Editing a nanobody against a bacterial helix-turn-helix protein

The target was a helix-turn-helix protein from Pseudonocardiaceae.

Target sequence: MSQNLDEFAGNSAADADQARIDAEDCGRLIEVARTEKGWSRTHLAETAGVPETEVIAFEEGRTSPVEPMLSTLLQAMGHI

Starting nanobody, numbered sequentially like the target: DVQLVESGGGLVHPGGSLRLSCAASGRTDGVLVMGWFRQAPGKDREFVAAIETILGGTYYADSVQGRFTISRDNDKNSVYLQMNSLKPEDTAVYYCAASSRPRLLSSESYYAYWGRGTQVTVSS

Folding the sequences together gives this model.
């Protein structure tokens, strides 16, 4: 019984793993892009109009789904 | 939804050059990687080159390193593949591809958007 539930949950677990990987990859993207501009997390947050705690969470890969925050942060930095 | 349109393919002699273009349109804000794949008759589609849209990093298949250059127009959603020193084994349909995931990946399964392809033929 539990083995069969694990098989069904496997597809959901794979989707969750991909979402986590995407969140981690997008967080790293923002961190690198921000540091290459010489911006603090505070400056990015103020420019983007979001709390600094949200920038921190995003860069740490804790934001899923990554949109719309990804686009918001990229727009603030002039990348899109 | 993202639409990709390739151009610049054609017939060229060995040692010649071609420049492929790929224009992206639609909802391109989420496109984080653009690249090129190619497929010769009877063969699997293979990775050629990719570029990061935000950070500008590039990656090339070993078979084209030093001969091909991928670049991006900063003000347009366009990517180019400059192909120099062309060989008969470069003959293929070349496909533009795009991904919403930020990794530079050579596996075609990571690319969600594809063009229809443009034929490149290198023959004497």
């Amino acid at each position: 019984m539990s083995q069969n539930l694990d098989e069904f949950a496997g597809n959901s677990a794979a989707d969750a793993d991909q979402a986590r990987i995407d969140a981690e990859d997008c967080g790293r993207l923002i961190e690198v892009a921000r540091t290459e501009k010489g911006w603090s997390r505070t400056h990015l947050a103020e420019t983007a109009g979001v709390p600094e705690t949200e920038v921190i969470a995003f860069e740490e890969g804790r934001t899923s789904p990554v949109e719309p925050m990804l686009s918001t942060l990229l727009q603030a930095m002039g990348h899109i | 939804d993202v639409q990709l349109v390739e151009s610049g393919g054609g017939l060229v002699h060995p040692g010649g050059s071609l420049r492929l273009s790929c224009a992206a349109s639609g909802r391109t804000d989420g496109v984080l990687v653009m690249g090129w794949f190619r497929q010769a008759p009877g063969k699997d589609r293979e990775f050629v080159a990719a570029i990061e849209t935000i950070l500008g990093g590039t990656y090339y298949a070993d078979s084209v390193q030093g001969r091909f250059t991928i670049s991006r127009d900063n003000d347009k959603n366009s990517v180019y593949l400059q192909m120099n020193s062309l060989k008969p084994e470069d003959t293929a349909v070349y496909y533009c591809a795009a991904s919403s995931r930020p990794r530079l990946l050579s596996s075609e399964s990571y690319y969600a958007y594809w063009g229809r392809g443009t034929q490149v033929t290198v023959s004497s």

All structures and effects reported here were computed, not measured.

The first mutant was E52->Q/P102->V. In the nanobody's CDR2, E52 made no lasting target contact, while P102 in CDR3 rested against target D25 and C26. The mutant was predicted to bind far worse than the starting design, which remained the running best. No reliable bound structure emerged, so neither edit could be singled out.

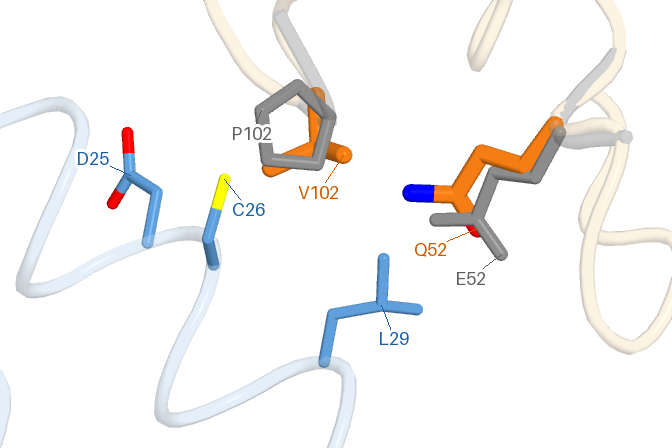
P102->V/E52->Q overlaid on the earlier pose near target D25, C26 and L29, with old side chains gray, new ones orange and target residues blue. The close-ups each come from a single predicted structure, whose polar contacts are dashed; the text follows the consensus of the predictions, so the two can differ.

In I54->H/R101->L/R103->N, the CDR2 residue I54 had packed against target L29, L74 and H79. In CDR3, R101 had grazed target Q18 and D22, and R103 had formed a salt bridge with target D25. On this prediction, the edits would make binding much weaker. Losing both a hydrophobic contact and a charge pair was a plausible cause.

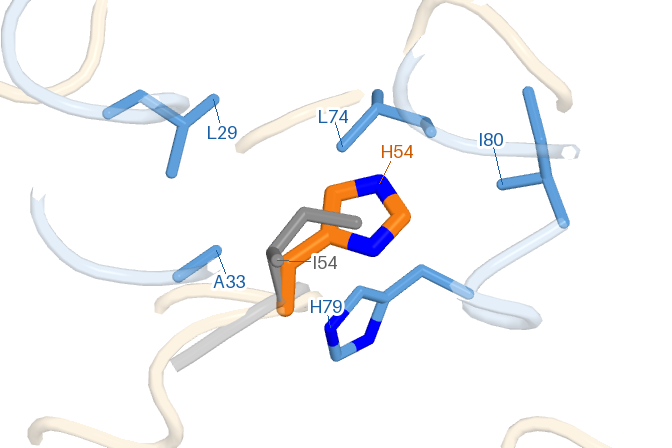
I54->H overlaid on the earlier pose near target L29, L74 and H79.

L32->Y/V33->A altered CDR1, where L32 brushed target L29 and L70 and V33 had no stable contact. Versus the running best, this was probably a much weaker binder. Its placement was uncertain, and the sparse original contacts did not explain the loss.

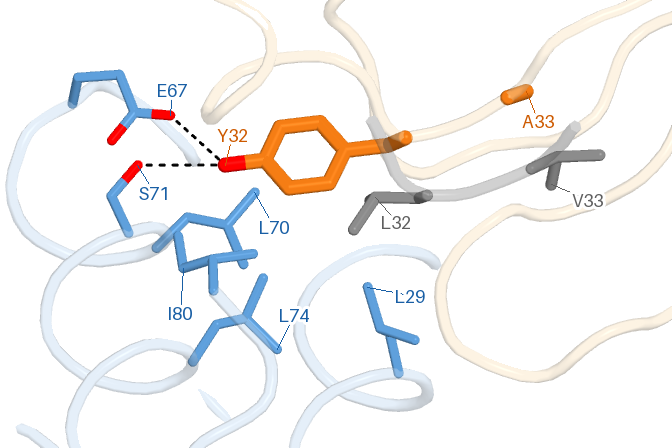
L32->Y/V33->A near target L29, E67, L70 and L74.

D29->M/P102->W replaced a CDR1 aspartate that just reached target I80, along with the proline lying against target D25 and C26. The computed result was a large loss in affinity. Tryptophan may have been too bulky to sit against that helix.

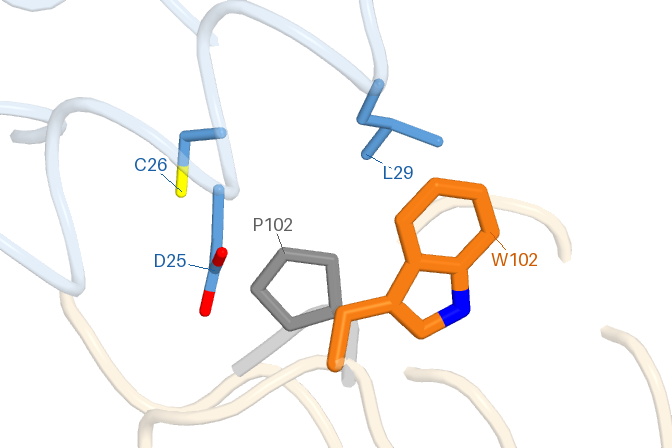
P102->W beside target D25, C26 and L29.

D29->L/P102->R changed the same nanobody residues, bordering target I80 and target D25 and C26 respectively. Introduced into the running best, the pair produced a large predicted loss in binding. Arginine might have paired with target D25, but its length perhaps suited this close contact poorly.

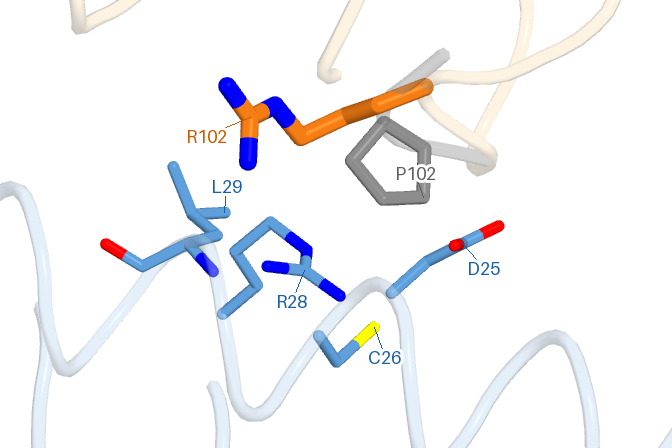
P102->R overlaid on the earlier pose near target D25, C26 and R28.

L55->F/R101->S/P102->Y added CDR2's L55, which lay against target L29, V32 and A33, to edits of the CDR3 residues meeting target Q18, D22, D25 and C26. According to the prediction, the mutant bound far worse than the running best. Either new aromatic ring could have crowded the target's helix.

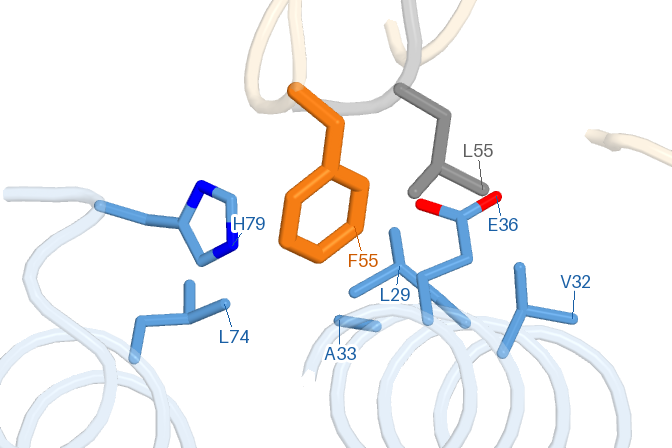
L55->F near target L29, V32, A33 and E36.

L32->T/P102->I replaced the leucine skimming target L29 and L70 and the proline against target D25 and C26. The edits were expected to make binding much weaker. Threonine offered less nonpolar surface than leucine, but without a dependable structure its share of the loss was unknown.

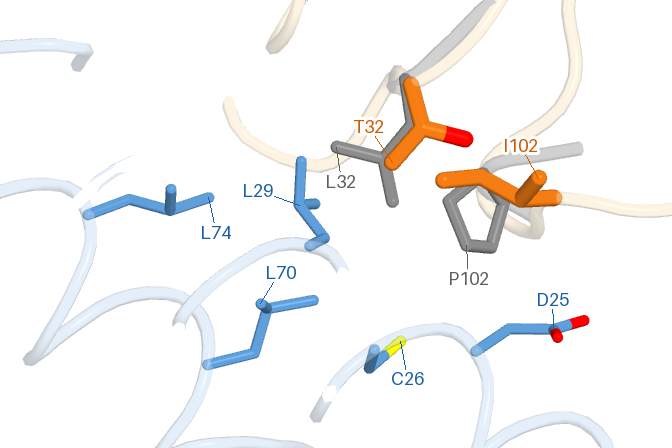
P102->I/L32->T overlaid on the earlier pose near target D25, C26, L29 and L70.

R101->K/P102->L changed neighbors in CDR3, one lightly touching target Q18 and D22, the other packed against target D25 and C26. This mutant was probably a far weaker binder than the running best. Lysine preserved the positive charge, so charge at 101 was apparently not enough to sustain the interface.

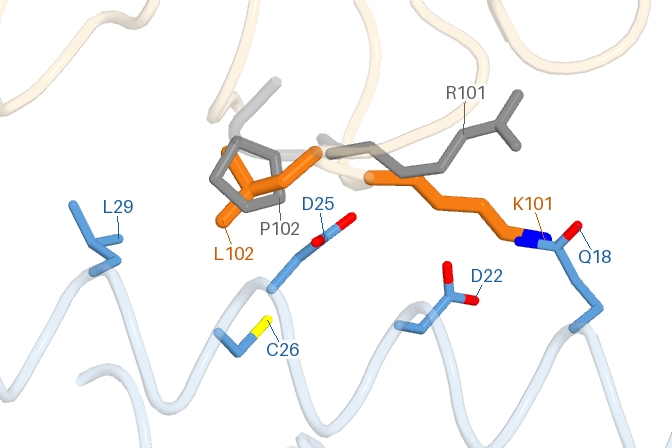
P102->L/R101->K near target Q18, D22, D25 and C26.

D29->V/R103->G removed the aspartate grazing target I80 and the arginine paired with target D25. The modelled outcome was a steep drop in affinity. Glycine could supply neither the salt bridge nor the arginine's packing, a likely though unisolated cause.

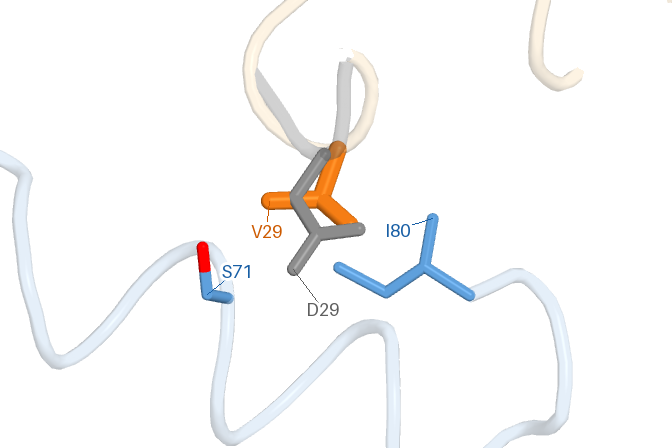
D29->V overlaid on the earlier pose near target S71 and I80.

I54->V/R101->K/P102->K altered the isoleucine against target L29, L74 and H79 and the CDR3 pair along target Q18, D22, D25 and C26. In the running best, these edits produced a large computed loss in binding. Valine may have filled the hydrophobic site less completely, and lysine at 102 put a charge where a nonpolar ring had been.

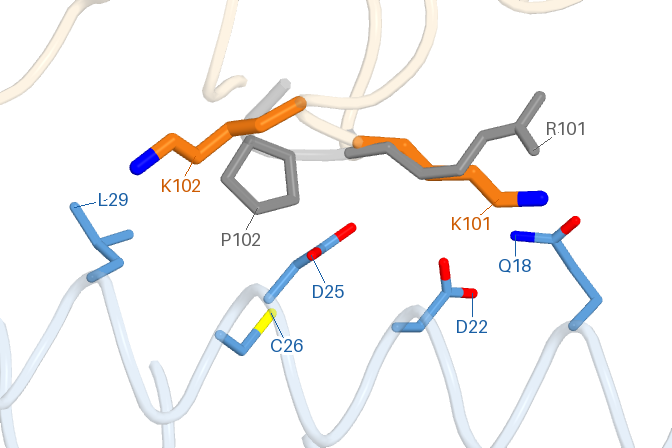
P102->K/R101->K overlaid on the earlier pose near target Q18, D22, D25 and C26.

L32->Y/P102->V replaced the leucine in slight contact with target L29 and L70 and the proline against target D25 and C26. According to the prediction, the mutant bound better than the running best, and it took that place. Y32 packed against target L70 and L74 and hydrogen-bonded to target E67, while V102 kept the proline's contacts and added target L29. Tyrosine seemed to suit a hydrophobic patch with a polar rim, and valine to add packing with little bulk. Each edit had fared badly with a different partner, so they may have depended on each other.

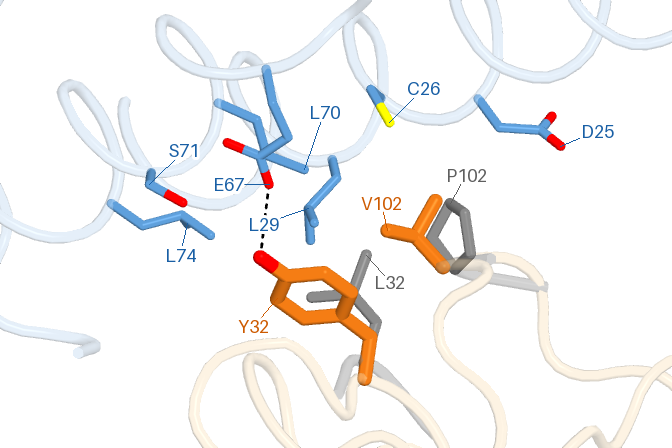
P102->V/L32->Y near target D25, C26, L29, E67, L70 and L74.

D29->Q/L55->D, made on this new background, changed the aspartate that had bordered target I80 and the leucine against target L29, V32 and A33. On this prediction, binding would be much weaker. A carboxylate facing three nonpolar side chains would shed water without gaining a partner, which probably contributed.

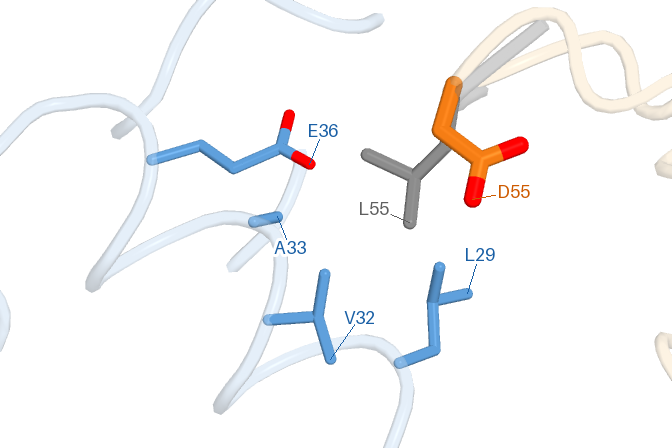
L55->D overlaid on the earlier pose near target L29, V32, A33 and E36.

V33->A/E52->Q/S106->D changed one residue in each CDR, none in steady contact with the target. Versus the running best, this was probably the stronger binder, and all three edits were kept. Q52 lightly touched target L29, while the nanobody's A33 and D106 made no lasting contact. Elsewhere, Y32 gained a hydrogen bond to target S71, and R103 no longer lay close to the like-charged target R28. The benefit therefore seemed largely indirect. V33->A and E52->Q had both appeared in mutants with large predicted losses, showing how much context could matter.

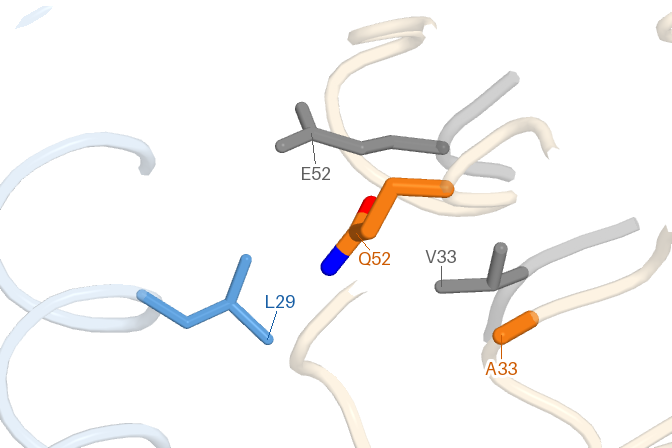
E52->Q/V33->A with target L29.

T53->L/L105->S altered a CDR2 and a CDR3 residue, neither of which had a stable target contact. The computed result was a gain in affinity, and the mutant became the running best. The new side chains made no steady contact either, but the nanobody shifted on the target. The loops may have settled differently, although the contacts did not explain the gain.

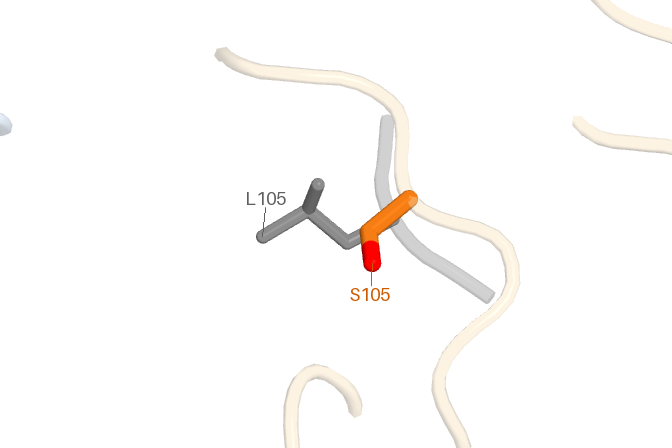
L105->S, with no target residue close enough to be drawn.

Y32->N/I54->A/L55->I replaced the tyrosine that engaged target E67, L70, S71 and L74, together with the CDR2 pair covering target L29, V32, A33, L74 and H79. Introduced into the running best, the edits produced a large predicted loss in binding. No credible complex emerged, probably because asparagine and alanine gave up much of the hydrophobic packing.

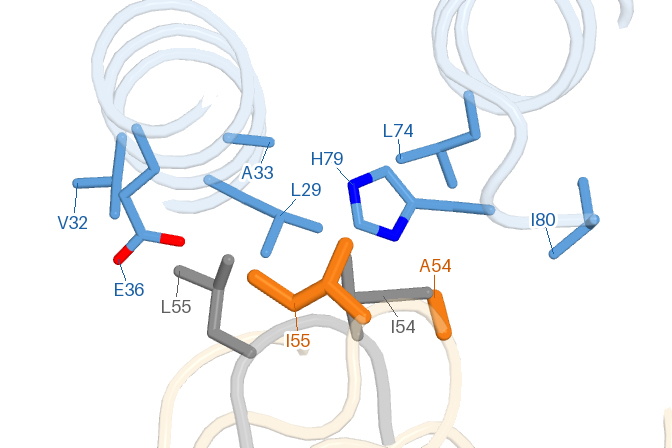
L55->I/I54->A near target L29, V32, A33, L74 and H79.

I54->N/R101->A changed the isoleucine against target L29, L74 and H79 and the arginine, which by now packed against target Q18 and D22. The mutant was predicted to bind far worse than the running best. A polar amide likely suited the leucine-lined site poorly, and alanine was too short to replace the arginine's contacts.

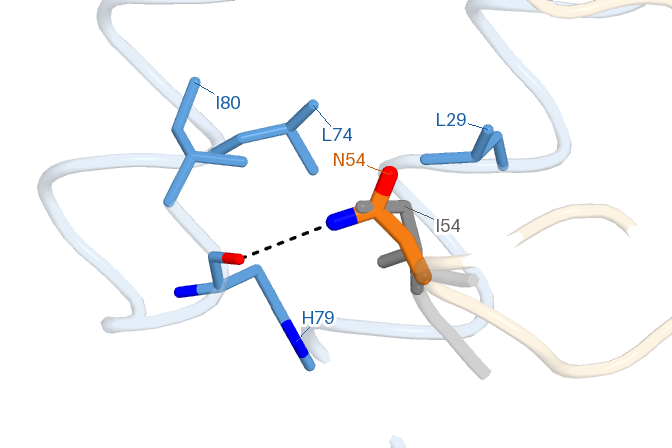
I54->N overlaid near target L29, L74, H79 and I80.

I54->L/R101->E again replaced the nanobody residues meeting target L29, L74 and H79 and target Q18 and D22. On this prediction, the edits would make binding much weaker. Leucine preserved hydrophobicity but changed the branching, while glutamate may have been repelled by target D22. Their effects could not be separated.

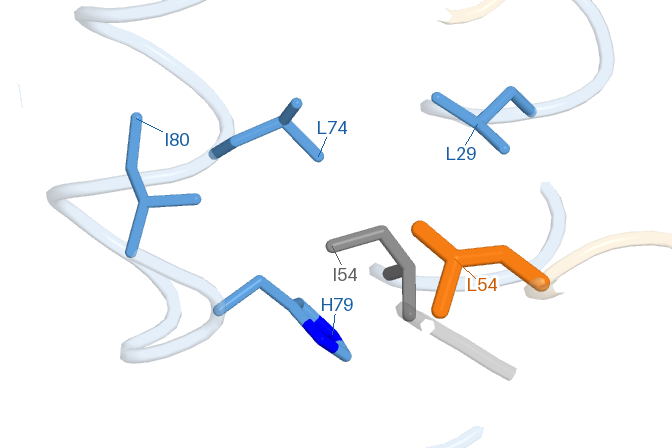
I54->L near target L29, L74, H79 and I80.

The best design overall carried L32->Y/V33->A/E52->Q/T53->L/P102->V/L105->S/S106->D. It had a confidently modelled interface and was predicted to bind far better than the starting nanobody.

Final sequence: DVQLVESGGGLVHPGGSLRLSCAASGRTDGVYAMGWFRQAPGKDREFVAAIQLILGGTYYADSVQGRFTISRDNDKNSVYLQMNSLKPEDTAVYYCAASSRVRLSDSESYYAYWGRGTQVTVSS

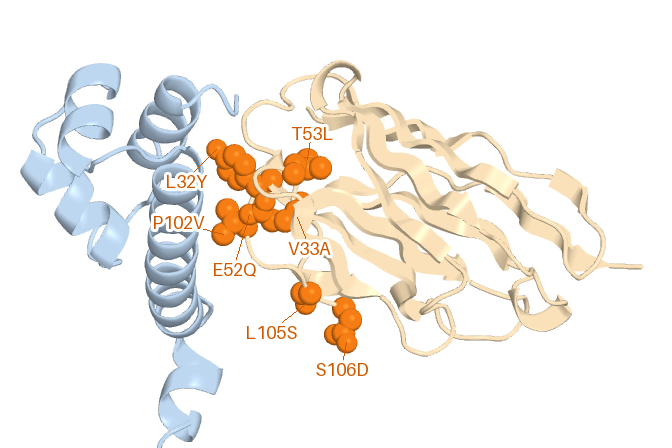
The whole final complex, with the target pale blue, the nanobody pale orange and side chains that differ from the start as orange spheres.

The predictions favored a binder that covered the hydrophobic surface around target L29 and L74 and met the flanking acidic residues with suitable partners. On the nanobody, this meant tyrosine at 32, packing on target L70 and L74 and hydrogen-bonding to E67 and S71. It meant aliphatic side chains in CDR2, with I54 against target L29, L74 and H79 and L55 against target L29, V32 and A33. In CDR3, it meant a compact valine at 102 against target D25, C26 and L29, between R101 along target Q18 and D22 and R103 in a salt bridge with target D25.

The predictions disfavored mutants with large or charged residues at nanobody position 102, and every mutant that replaced D29, I54, L55, R101 or R103, even conservatively. Because edits always came in groups, these were cautions rather than proof about single positions. Changes outside the main contacts were favored once Y32 and V102 were both present, so an edit that fared poorly in one combination could be worth trying in another.